# Tuning a minibinder against an HNH endonuclease domain-containing protein

The target is an HNH endonuclease domain-containing protein from Cyclobacterium.

Target sequence: MLRKLTNAIFFWKEVAKVDGNIFCIYSNKEMSLENLSIDHFIPWSFVTHDQLWNLIPTTRSVNSSKGNNFPSLPEYLDPFVEIQHKAFKVFLENNQNNKKLLYDYTTIFKKDLEGIARLNSEEFGDILKENIHPLYQIGENMGFSTDWTL

Starting minibinder: SKVEELIDIATEFFKYIRKKGGMSYEEMVEELLKRLVKAGLITEKEKKEILKEFKKNGEGLIEVILELVRKFKKEE

Structure prediction before any mutation:
Amino acid sequence: MLRKLTNAIFFWKEVAKVDGNIFCIYSNKEMSLENLSIDHFIPWSFVTHDQLWNLIPTTRSVNSSKGNNFPSLPEYLDPFVEIQHKAFKVFLENNQNNKKLLYDYTTIFKKDLEGIARLNSEEFGDILKENIHPLYQIGENMGFSTDWTL
Amino acid sequence: SKVEELIDIATEFFKYIRKKGGMSYEEMVEELLKRLVKAGLITEKEKKEILKEFKKNGEGLIEVILELVRKFKKEE
């Protein structure tokens, strides 16, 4: 499987255009759109796909520091699901011509885009967390390093 | 629980495919499901249904596992 991050870069740049800025959840710093890097929250070496529900913006240095580590859930899970919910809604409302990119979310949420759009922050976050936890457990059991913090 | 058994089987399966290499996605999904049938977590009928949906939707191992986690949690 080949890594293709063009869609993720487009997705996050479109979100940033509407919001006016974009932040790395790990460093809590605003990022430049010119040097945007894409992080796999659950590492690519485990998931081997580039589905948007697992992809967030960061810097190259943070991404390199994280490597193949699984991130600390107490530190990062809540910010992760919040940025994902915000990005989903912003992109859907402002990119009707490109809403096929959001089909990554329908696969994991088992809802159509309108169903996902009706979810409040807590509901969206809970569903995403329910999908993250089993993957995290499998990765930990396989011997991946866990609890990474910046 | 069935979720715990699924996670254990998935763990050993992911270790297996990483060592083996060379399997297609279809082969990986089918082999995982065979292990789940052998363990009694799903029936042969359920395996066939999951394989049909996988081929139709282009889902991978991760999505199959997550769907089964959701199913088993509802049964509890």
């Amino acid at each position: 499987m080949l890594r293709k991050l063009t869609n993720a870069i487009f997705f996050w740049k479109e979100v940033a255009k509407v919001d006016g800025n974009i932040f790395c959840i790990y460093s809590n710093k605003e990022m430049s759109l010119e040097n945007l890097s894409i992080d796999h929250f659950i590492p690519w070496s485990f998931v081997t796909h580039d589905q948007l529900w697992n992809l967030i913006p960061t810097t190259r240095s943070v991404n390199s520091s994280k490597g193949n580590n699984f991130p600390s859930l107490p530190e990062y899970l809540d910010p992760f699901v919040e940025i994902q919910h915000k990005a989903f809604k912003v992109f859907l409302e402002n990119n009707q011509n490109n809403k096929k990119l959001l089909y990554d979310y329908t696969t994991i949420f088992k809802k159509d885009l309108e169903g996902i759009a009706r979810l409040n922050s807590e509901e969206f976050g809970d569903i995403l967390k329910e999908n993250i936890h089993p993957l995290y457990q499998i990765g930990e059991n396989m011997g991946f390093s866990t609890d990474w913090t910046l | 629980s069935k979720v715990e058994e699924l996670i254990d089987i998935a763990t050993e399966f992911f270790k297996y495919i990483r060592k083996k290499g060379g399997m297609s996605y279809e082969e990986m999904v089918e082999e995982l499901l065979k292990r789940l049938v052998k363990a009694g977590l799903i029936t042969e009928k359920e395996k066939k249904e999951i394989l049909k949906e996988f081929k139709k939707n282009g889902e991978g191992l991760i999505e199959v596992i997550l769907e089964l986690v959701r199913k088993f949690k509802k049964e509890e």

All structures here are predicted, and every change in binding is a computational model's judgment of those structures, not a measurement.

## Trial 1: p.Lys15Met

Lys15, in the binder's first helix, rests against target Met142. Swapping it for methionine is expected to leave affinity about the same, so the starting design remains the current lead. Met15 meets the same residue, suggesting that this contact does not need lysine's charge.

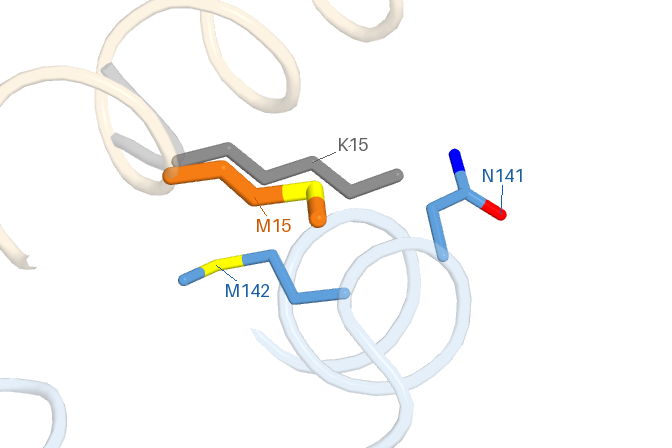
The p.Lys15Met site, with the old side chain in gray, the new one in orange, and target Asn141 and Met142 in blue. The close-ups each come from a single predicted structure, whose polar contacts are dashed; the text follows the consensus of the predictions, so the two can differ.

## Trial 2: p.Gly60Asn

Gly60, a binder loop residue with no lasting hold on the target, becomes asparagine. The variant is predicted to bind better and becomes the current lead.

Asn60 only grazes target His49 and Gln51, but binder Ile62 gains contact with target Val47 and His49, while binder Leu66 leaves target Pro134. The benefit may be indirect, with a less flexible loop helping to seat the neighboring helix.

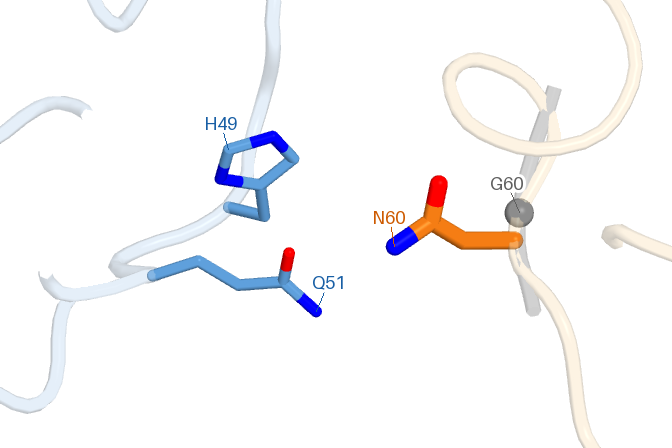
Mutation p.Gly60Asn beside target His49 and Gln51.

## Trial 3: p.Ile62Phe

In the binder's fourth helix, phenylalanine replaces Ile62, which nestles against target Val47, His49 and Leu135. This is expected to reduce affinity and is not kept.

Phe62 trades target His49 for Phe46, and binder Phe14 loses its own contact with Phe46. The larger ring may compete with a neighbor for the same surface.

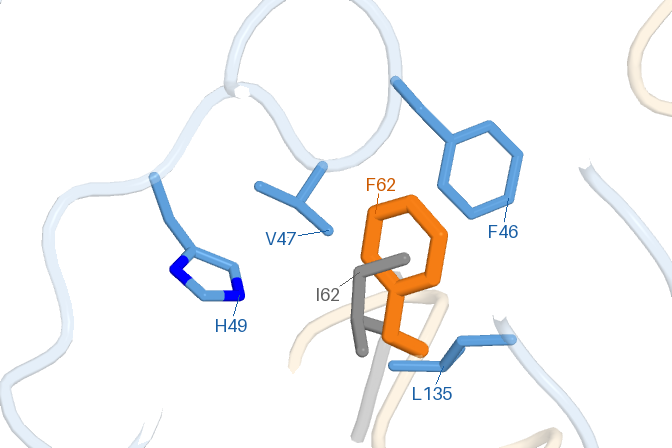
Mutation p.Ile62Phe among target Phe46, Val47, His49 and Leu135.

## Trial 4: p.Ile50Phe, p.Glu63Ile and p.Lys73Arg

Binder Ile50, in the third helix, becomes phenylalanine, while Glu63 and Lys73, in the fourth, become isoleucine and arginine. Of the old residues, only Glu63 engages the target, touching and hydrogen-bonding to Thr107. The combination is predicted to bind better, and all three mutations enter the current lead.

Ile63 brushes target Gln51, Trp53, Thr107 and Ile108. Arg73 lies along target Glu130 and hydrogen-bonds to its backbone, while Phe50 stays out of the interface. Binder Ile7, Ile62 and Leu66 also gain target Pro134, Phe46 and Trp53, respectively, though binder Arg70 loses its bond to target Asn131. Arginine's reach and closer nonpolar packing could both help, but no mutation can be credited alone.

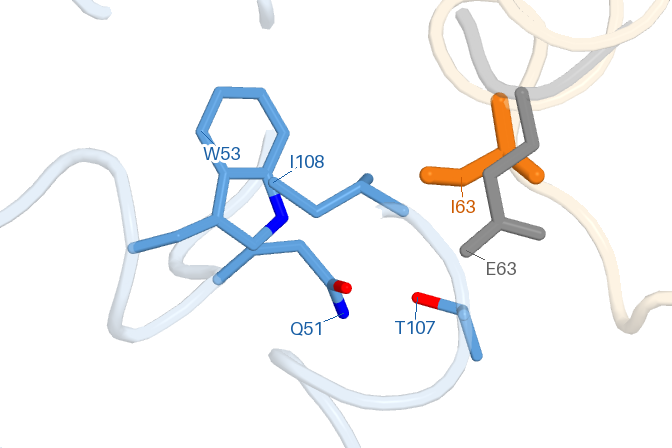
Mutation p.Glu63Ile with target Gln51, Trp53, Thr107 and Ile108.

## Trial 5: p.Asp8Thr

Threonine replaces the binder's first-helix Asp8, which skims target Asn141. Predicted binding hardly moves, and the current lead stands. Thr8 has no consistent partner on the target, so the original contact probably adds little.

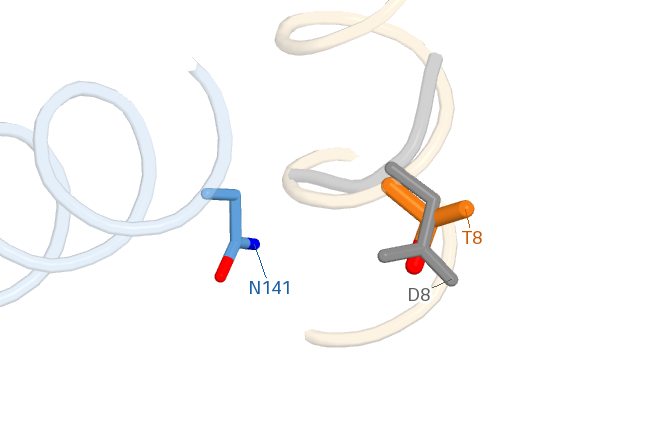
Mutation p.Asp8Thr near target Asn141.

## Trial 6: p.Phe14Trp, p.Arg18Phe and p.Ile65Met

Binder Phe14 sits against target Phe46, Ile138 and Met142. Binder Arg18 also touches Met142 and hydrogen-bonds to the target backbone at Ser45 and Phe46, while binder Ile65 grazes target Ile138. With tryptophan, phenylalanine and methionine in their places, the design is predicted to bind far worse and is dropped.

Trp14 keeps the same partners, Met65 meets target Ile138, and Phe18 reaches target Met142 and Phe144 but cannot make arginine's hydrogen bonds. That loss, or crowding by tryptophan, may outweigh new bonds from binder Thr11 and Tyr25 to target Asn141 and Thr48.

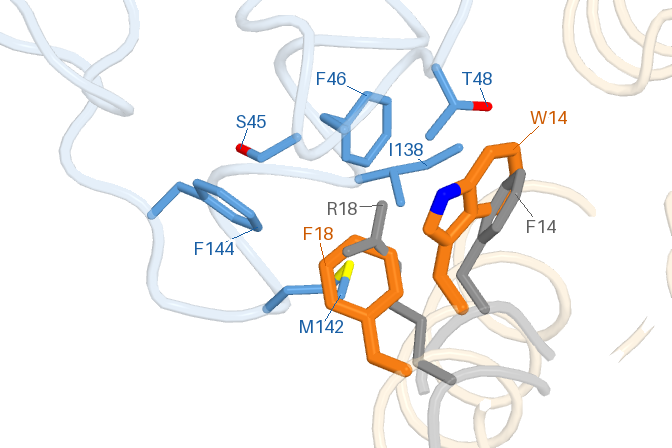
Mutations p.Arg18Phe and p.Phe14Trp with target Ser45, Phe46, Thr48, Ile138, Met142 and Phe144.

## Trial 7: p.Glu12Asp, p.Glu59Leu and p.Arg70Lys

In the current lead, Glu12 and Glu59 have no stable target partners. Binder Arg70 hydrogen-bonds to the backbone of target Ile108 and lies against the similarly charged target Lys110. Changing them to aspartate, leucine and lysine is expected to reduce affinity, so none is kept.

Lys70 retains those partners and adds a bond to target Asn131. Elsewhere, binder Arg18 loses its bond to target Phe46, and binder Arg73 its packing against target Glu130. Contacts at the mutated sites do not explain the decline.

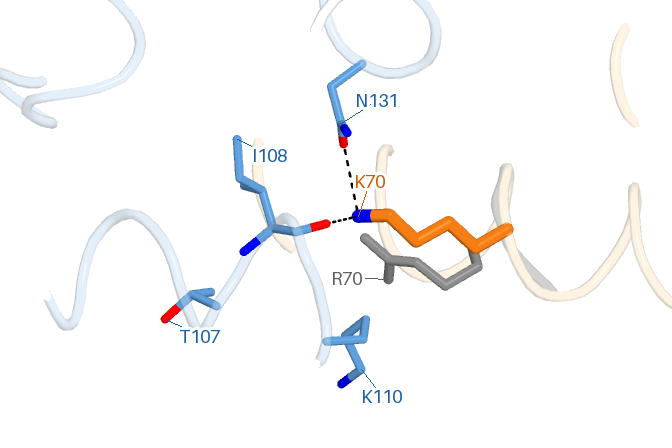
Mutation p.Arg70Lys with target Thr107, Ile108, Lys110 and Asn131.

## Trial 8: p.Arg70Ser

Binder Arg70, with its contacts to target Ile108 and Lys110, now changes alone, to serine. The variant is predicted to bind about as well as the current lead, which stays. Ser70 loses the backbone bond and scarcely reaches Lys110. Relief of repulsion between positive charges may offset the lost contact.

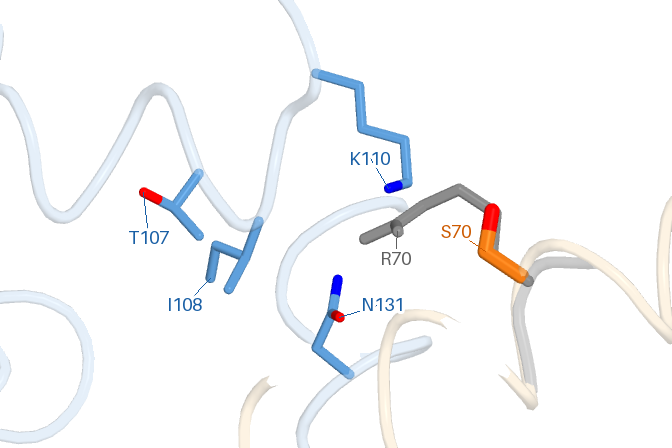
Mutation p.Arg70Ser near target Thr107, Ile108, Lys110 and Asn131.

## Trial 9: p.Phe14Met, p.Lys15Leu and p.Leu66Lys

Binder Phe14 covers target Phe46, Ile138 and Met142, binder Lys15 adjoins Met142, and binder Leu66 fits against target Trp53, Asn131 and Leu135. They become methionine, leucine and lysine. The result is predicted to bind much worse and is set aside.

Leu15 holds its contact, but Met14 loses target Ile138, as do binder Ile7 and Ala10. Lys66 meets target Ile108 and Asn131, abandoning Trp53 and Leu135. A charge in this nonpolar patch and the missing ring are both plausible costs.

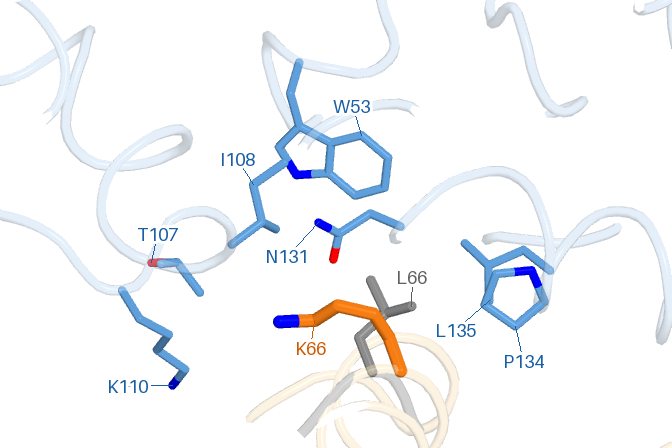
Mutation p.Leu66Lys with target residues including Trp53, Ile108, Asn131 and Leu135.

## Trial 10: p.Ile63Pro, p.Leu66Met and p.Arg70Val

Proline, methionine and valine enter the binder's fourth helix. They replace Ile63, loosely touching the target around Thr107; Leu66, against target Trp53, Asn131 and Leu135; and Arg70, against target Ile108 and Lys110. Together they are expected to reduce affinity sharply, and the current lead holds.

Pro63 makes only glancing contacts, Met66 exchanges target Trp53 for Pro134, and Val70 disengages. Proline lacks a backbone amide hydrogen and may disturb the helix, though its effect is not isolated.

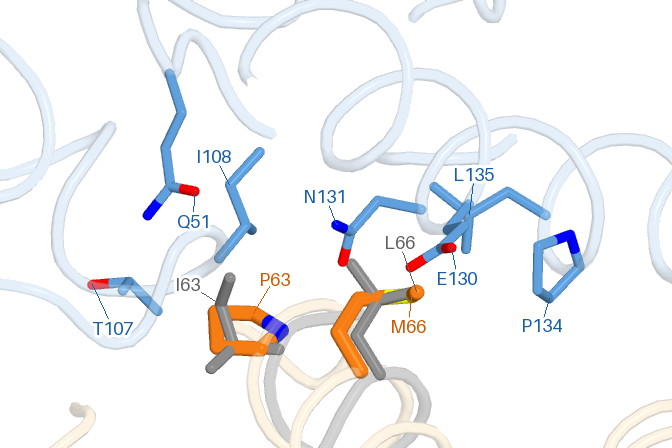
Mutations p.Leu66Met and p.Ile63Pro with target residues including Gln51, Thr107, Asn131, Pro134 and Leu135.

## Trial 11: p.Ala10Trp

Tryptophan replaces Ala10, whose methyl group meets target Ile138 from the binder's first helix. This design is predicted to bind far worse and is discarded.

Trp10 still touches Ile138, while binder Lys15 loses target Met142. So modest a change in contacts hardly explains the drop, but a space suited to alanine probably cannot take an indole ring without strain.

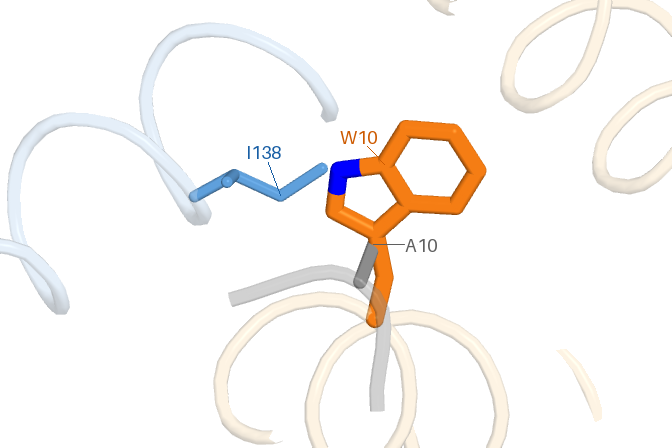
Mutation p.Ala10Trp beside target Ile138.

## Trial 12: p.Thr11Ser

Binder Thr11, resting on target Asn141 and Met142, loses a methyl group to become serine. No appreciable change in affinity is expected, and threonine stays.

Ser11 gives up Met142 but hydrogen-bonds to Asn141, whose backbone also accepts a bond from binder Lys15. Polar gains may balance the lost packing.

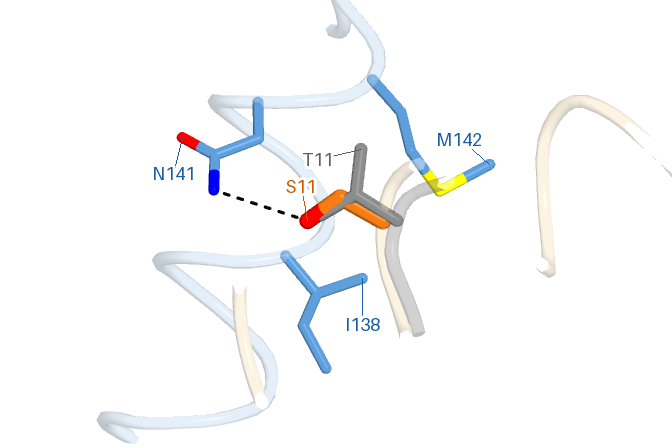
Mutation p.Thr11Ser with target Ile138, Asn141 and Met142.

## Trial 13: p.Arg70Glu

Glutamate reverses the charge of binder Arg70, which bonds to target Ile108 next to target Lys110. The variant is predicted to bind about equally well and is not adopted.

Glu70 forms no persistent contact, even with Lys110. Since serine is tolerated too, arginine's contacts seem to bring little net benefit.

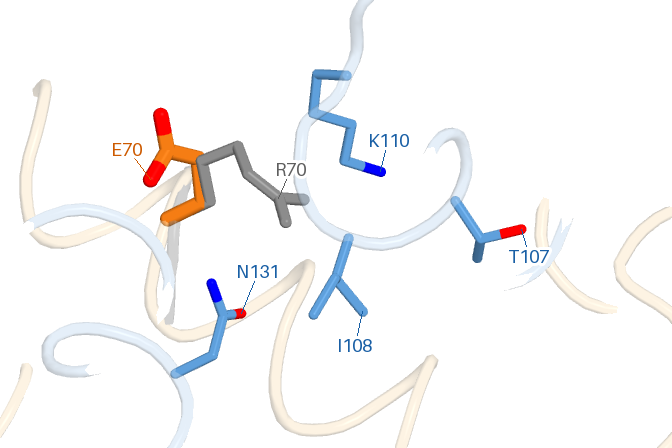
Mutation p.Arg70Glu near target Thr107, Ile108, Lys110 and Asn131.

## Trial 14: p.Ile63Gln

Binder Ile63, in light contact with target Gln51, Trp53, Thr107 and Ile108, becomes glutamine. Expected affinity is essentially unchanged, and the current lead is retained.

Gln63 hydrogen-bonds to the backbone of target Thr107, while binder Leu66 shifts from target Trp53 to Ile108. The site appears to accept either a neutral polar or a nonpolar side chain.

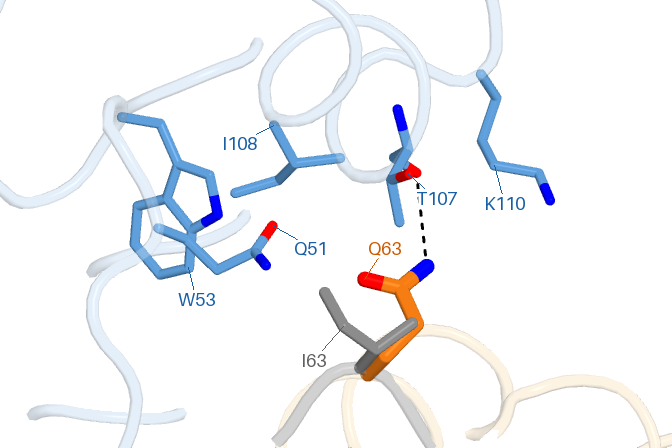
Mutation p.Ile63Gln with target Gln51, Trp53, Thr107, Ile108 and Lys110.

## Trial 15: p.Ala10Ser, p.Leu66Tyr and p.Arg73Lys

Binder Ala10 touches target Ile138, binder Leu66 meets target Trp53, Asn131 and Leu135, and binder Arg73 bonds to target Glu130. Substituting serine, tyrosine and lysine is expected to reduce affinity greatly, so the set is rejected.

Ser10 keeps its contact, but Lys73 loses the hydrogen bond. Tyr66 bonds to the backbone of target Ile108 while leaving Trp53 and Leu135. Binder Ile7 and Phe14 also shed nonpolar contacts, suggesting a poorer fit across both helices.

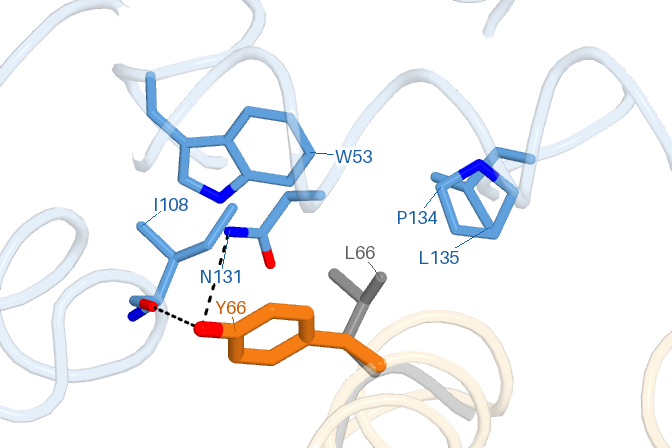
Mutation p.Leu66Tyr among target Trp53, Ile108, Asn131, Pro134 and Leu135.

## Trial 16: p.Phe14Leu, p.Ile62Val and p.Leu66His

Binder Phe14, Ile62 and Leu66 together cover a nonpolar surface that includes target Phe46, Trp53, Leu135 and Ile138. With leucine, valine and histidine there, the design is predicted to bind worse and goes no further.

Leu14 loses target Ile138, and Val62 loses target His49 and Leu135. His66 keeps leucine's partners and adds hydrogen bonding to target Asn131. New polar contacts apparently fail to compensate for thinner packing.

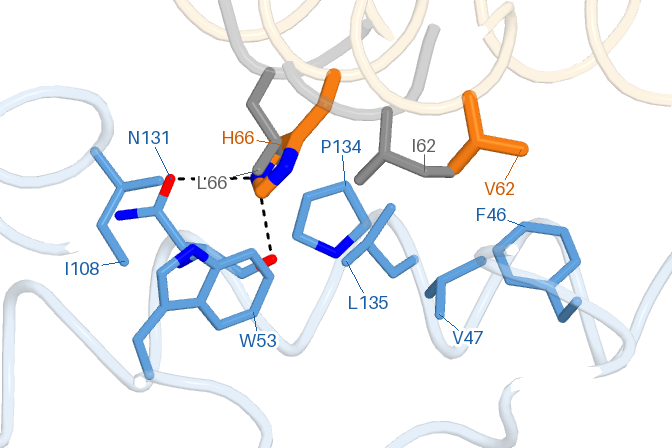
Mutations p.Leu66His and p.Ile62Val with target residues including Phe46, Val47, Trp53, Asn131 and Leu135.

## Trial 17: p.Glu67Lys

Lysine replaces Glu67, which forms a salt bridge from the binder's fourth helix to target Lys110. The reversal is expected to reduce affinity, so glutamate stays.

Lys67 finds no regular partner, and binder Lys74 now lies close to target Lys110. Exchanging attraction for repulsion is the likely cost, although binder Arg18 also loses its bond to target Phe46.

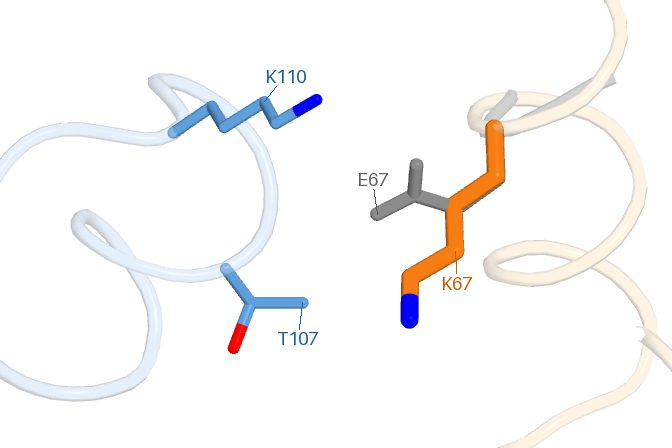
Mutation p.Glu67Lys near target Thr107 and Lys110.

## Trial 18: p.Ile7Trp, p.Lys15Glu and p.Ile62Pro

Binder Ile7 lies against target Pro134, Gln137 and Ile138, binder Lys15 against target Met142, and binder Ile62 against target Phe46, Val47, His49 and Leu135. They become tryptophan, glutamate and proline. Predicted to bind far worse, the variant is dropped.

The model cannot place this binder reliably, so its contacts are unknown. Bulk at position 7 or proline in the fourth helix might spoil the fit.

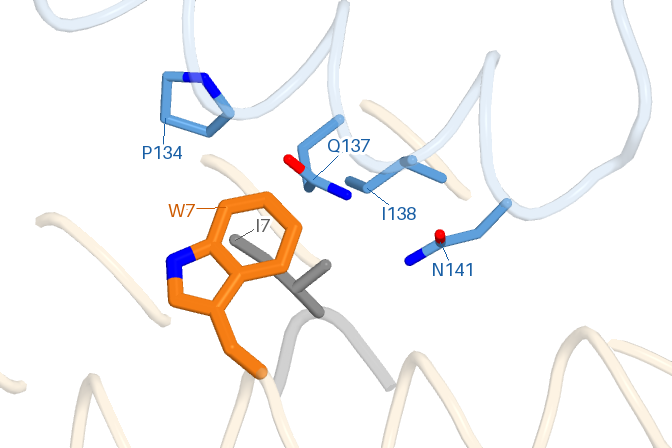
Mutation p.Ile7Trp with target Pro134, Gln137, Ile138 and Asn141.

## Trial 19: p.Ile7His, p.Arg18Gln and p.Ile62Tyr

Histidine and tyrosine replace binder Ile7 and Ile62, which cover the target around Ile138 and Val47. Glutamine replaces binder Arg18, the link to the backbone of target Ser45 and Phe46. A large reduction in affinity is expected, and the current lead remains.

The binder's placement is too uncertain to interpret. Disturbing nonpolar contacts and a polar anchor together may leave too little to orient it.

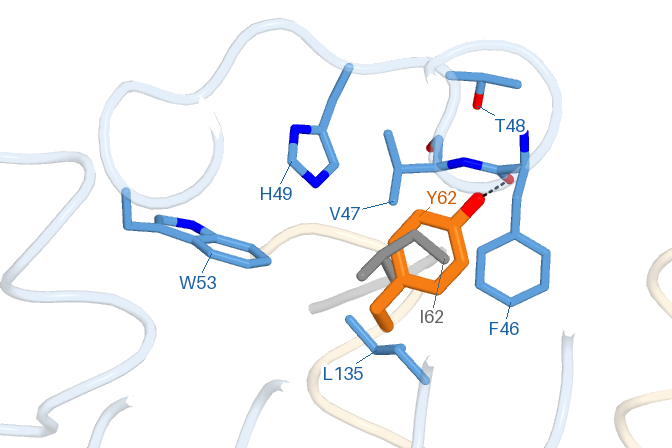
Mutation p.Ile62Tyr with target Phe46, Val47, Thr48, His49, Trp53 and Leu135.

## The resulting design: p.Ile50Phe, p.Gly60Asn, p.Glu63Ile and p.Lys73Arg

The best design overall comes from trial 4 and includes the loop mutation from trial 2. It is predicted to bind far better than the starting minibinder, with a confidently modelled interface.

Final sequence: SKVEELIDIATEFFKYIRKKGGMSYEEMVEELLKRLVKAGLITEKEKKEFLKEFKKNGENLIIVILELVRKFRKEE

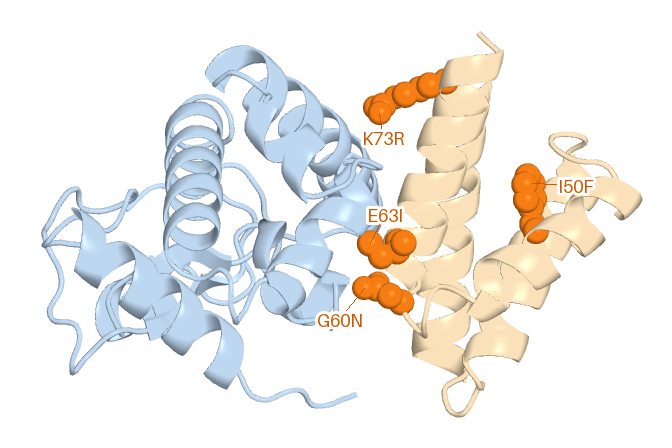
The whole final complex, with the target in pale blue, the binder in pale orange, and side chains that differ from the start as orange spheres.

## What this target wants from a binder

The predictions favor closely fitted nonpolar side chains on two binder helices. On the first, Ile7, a small Ala10 and an aromatic Phe14 gather around target Ile138. On the fourth, the medium-sized aliphatic Ile62 and Leu66 cover target Phe46, Val47, Trp53 and Leu135. Single mutations support the preferences at positions 10 and 62, whereas those at 7, 14 and 66 rest on combinations.

Around this core, the predictions favor an acidic binder residue 67 opposite target Lys110, and asparagine over glycine at binder position 60. Binder Arg18 and Arg73 reach the target backbone, although neither is tested alone. Binder positions 8, 11, 15, 63 and 70 tolerate the single substitutions tried.

The changes to avoid, by these predictions, are large rings at binder positions 10 and 62, a positive charge at 67 and, less certainly, proline in the fourth helix or trading core packing for extra hydrogen bonds.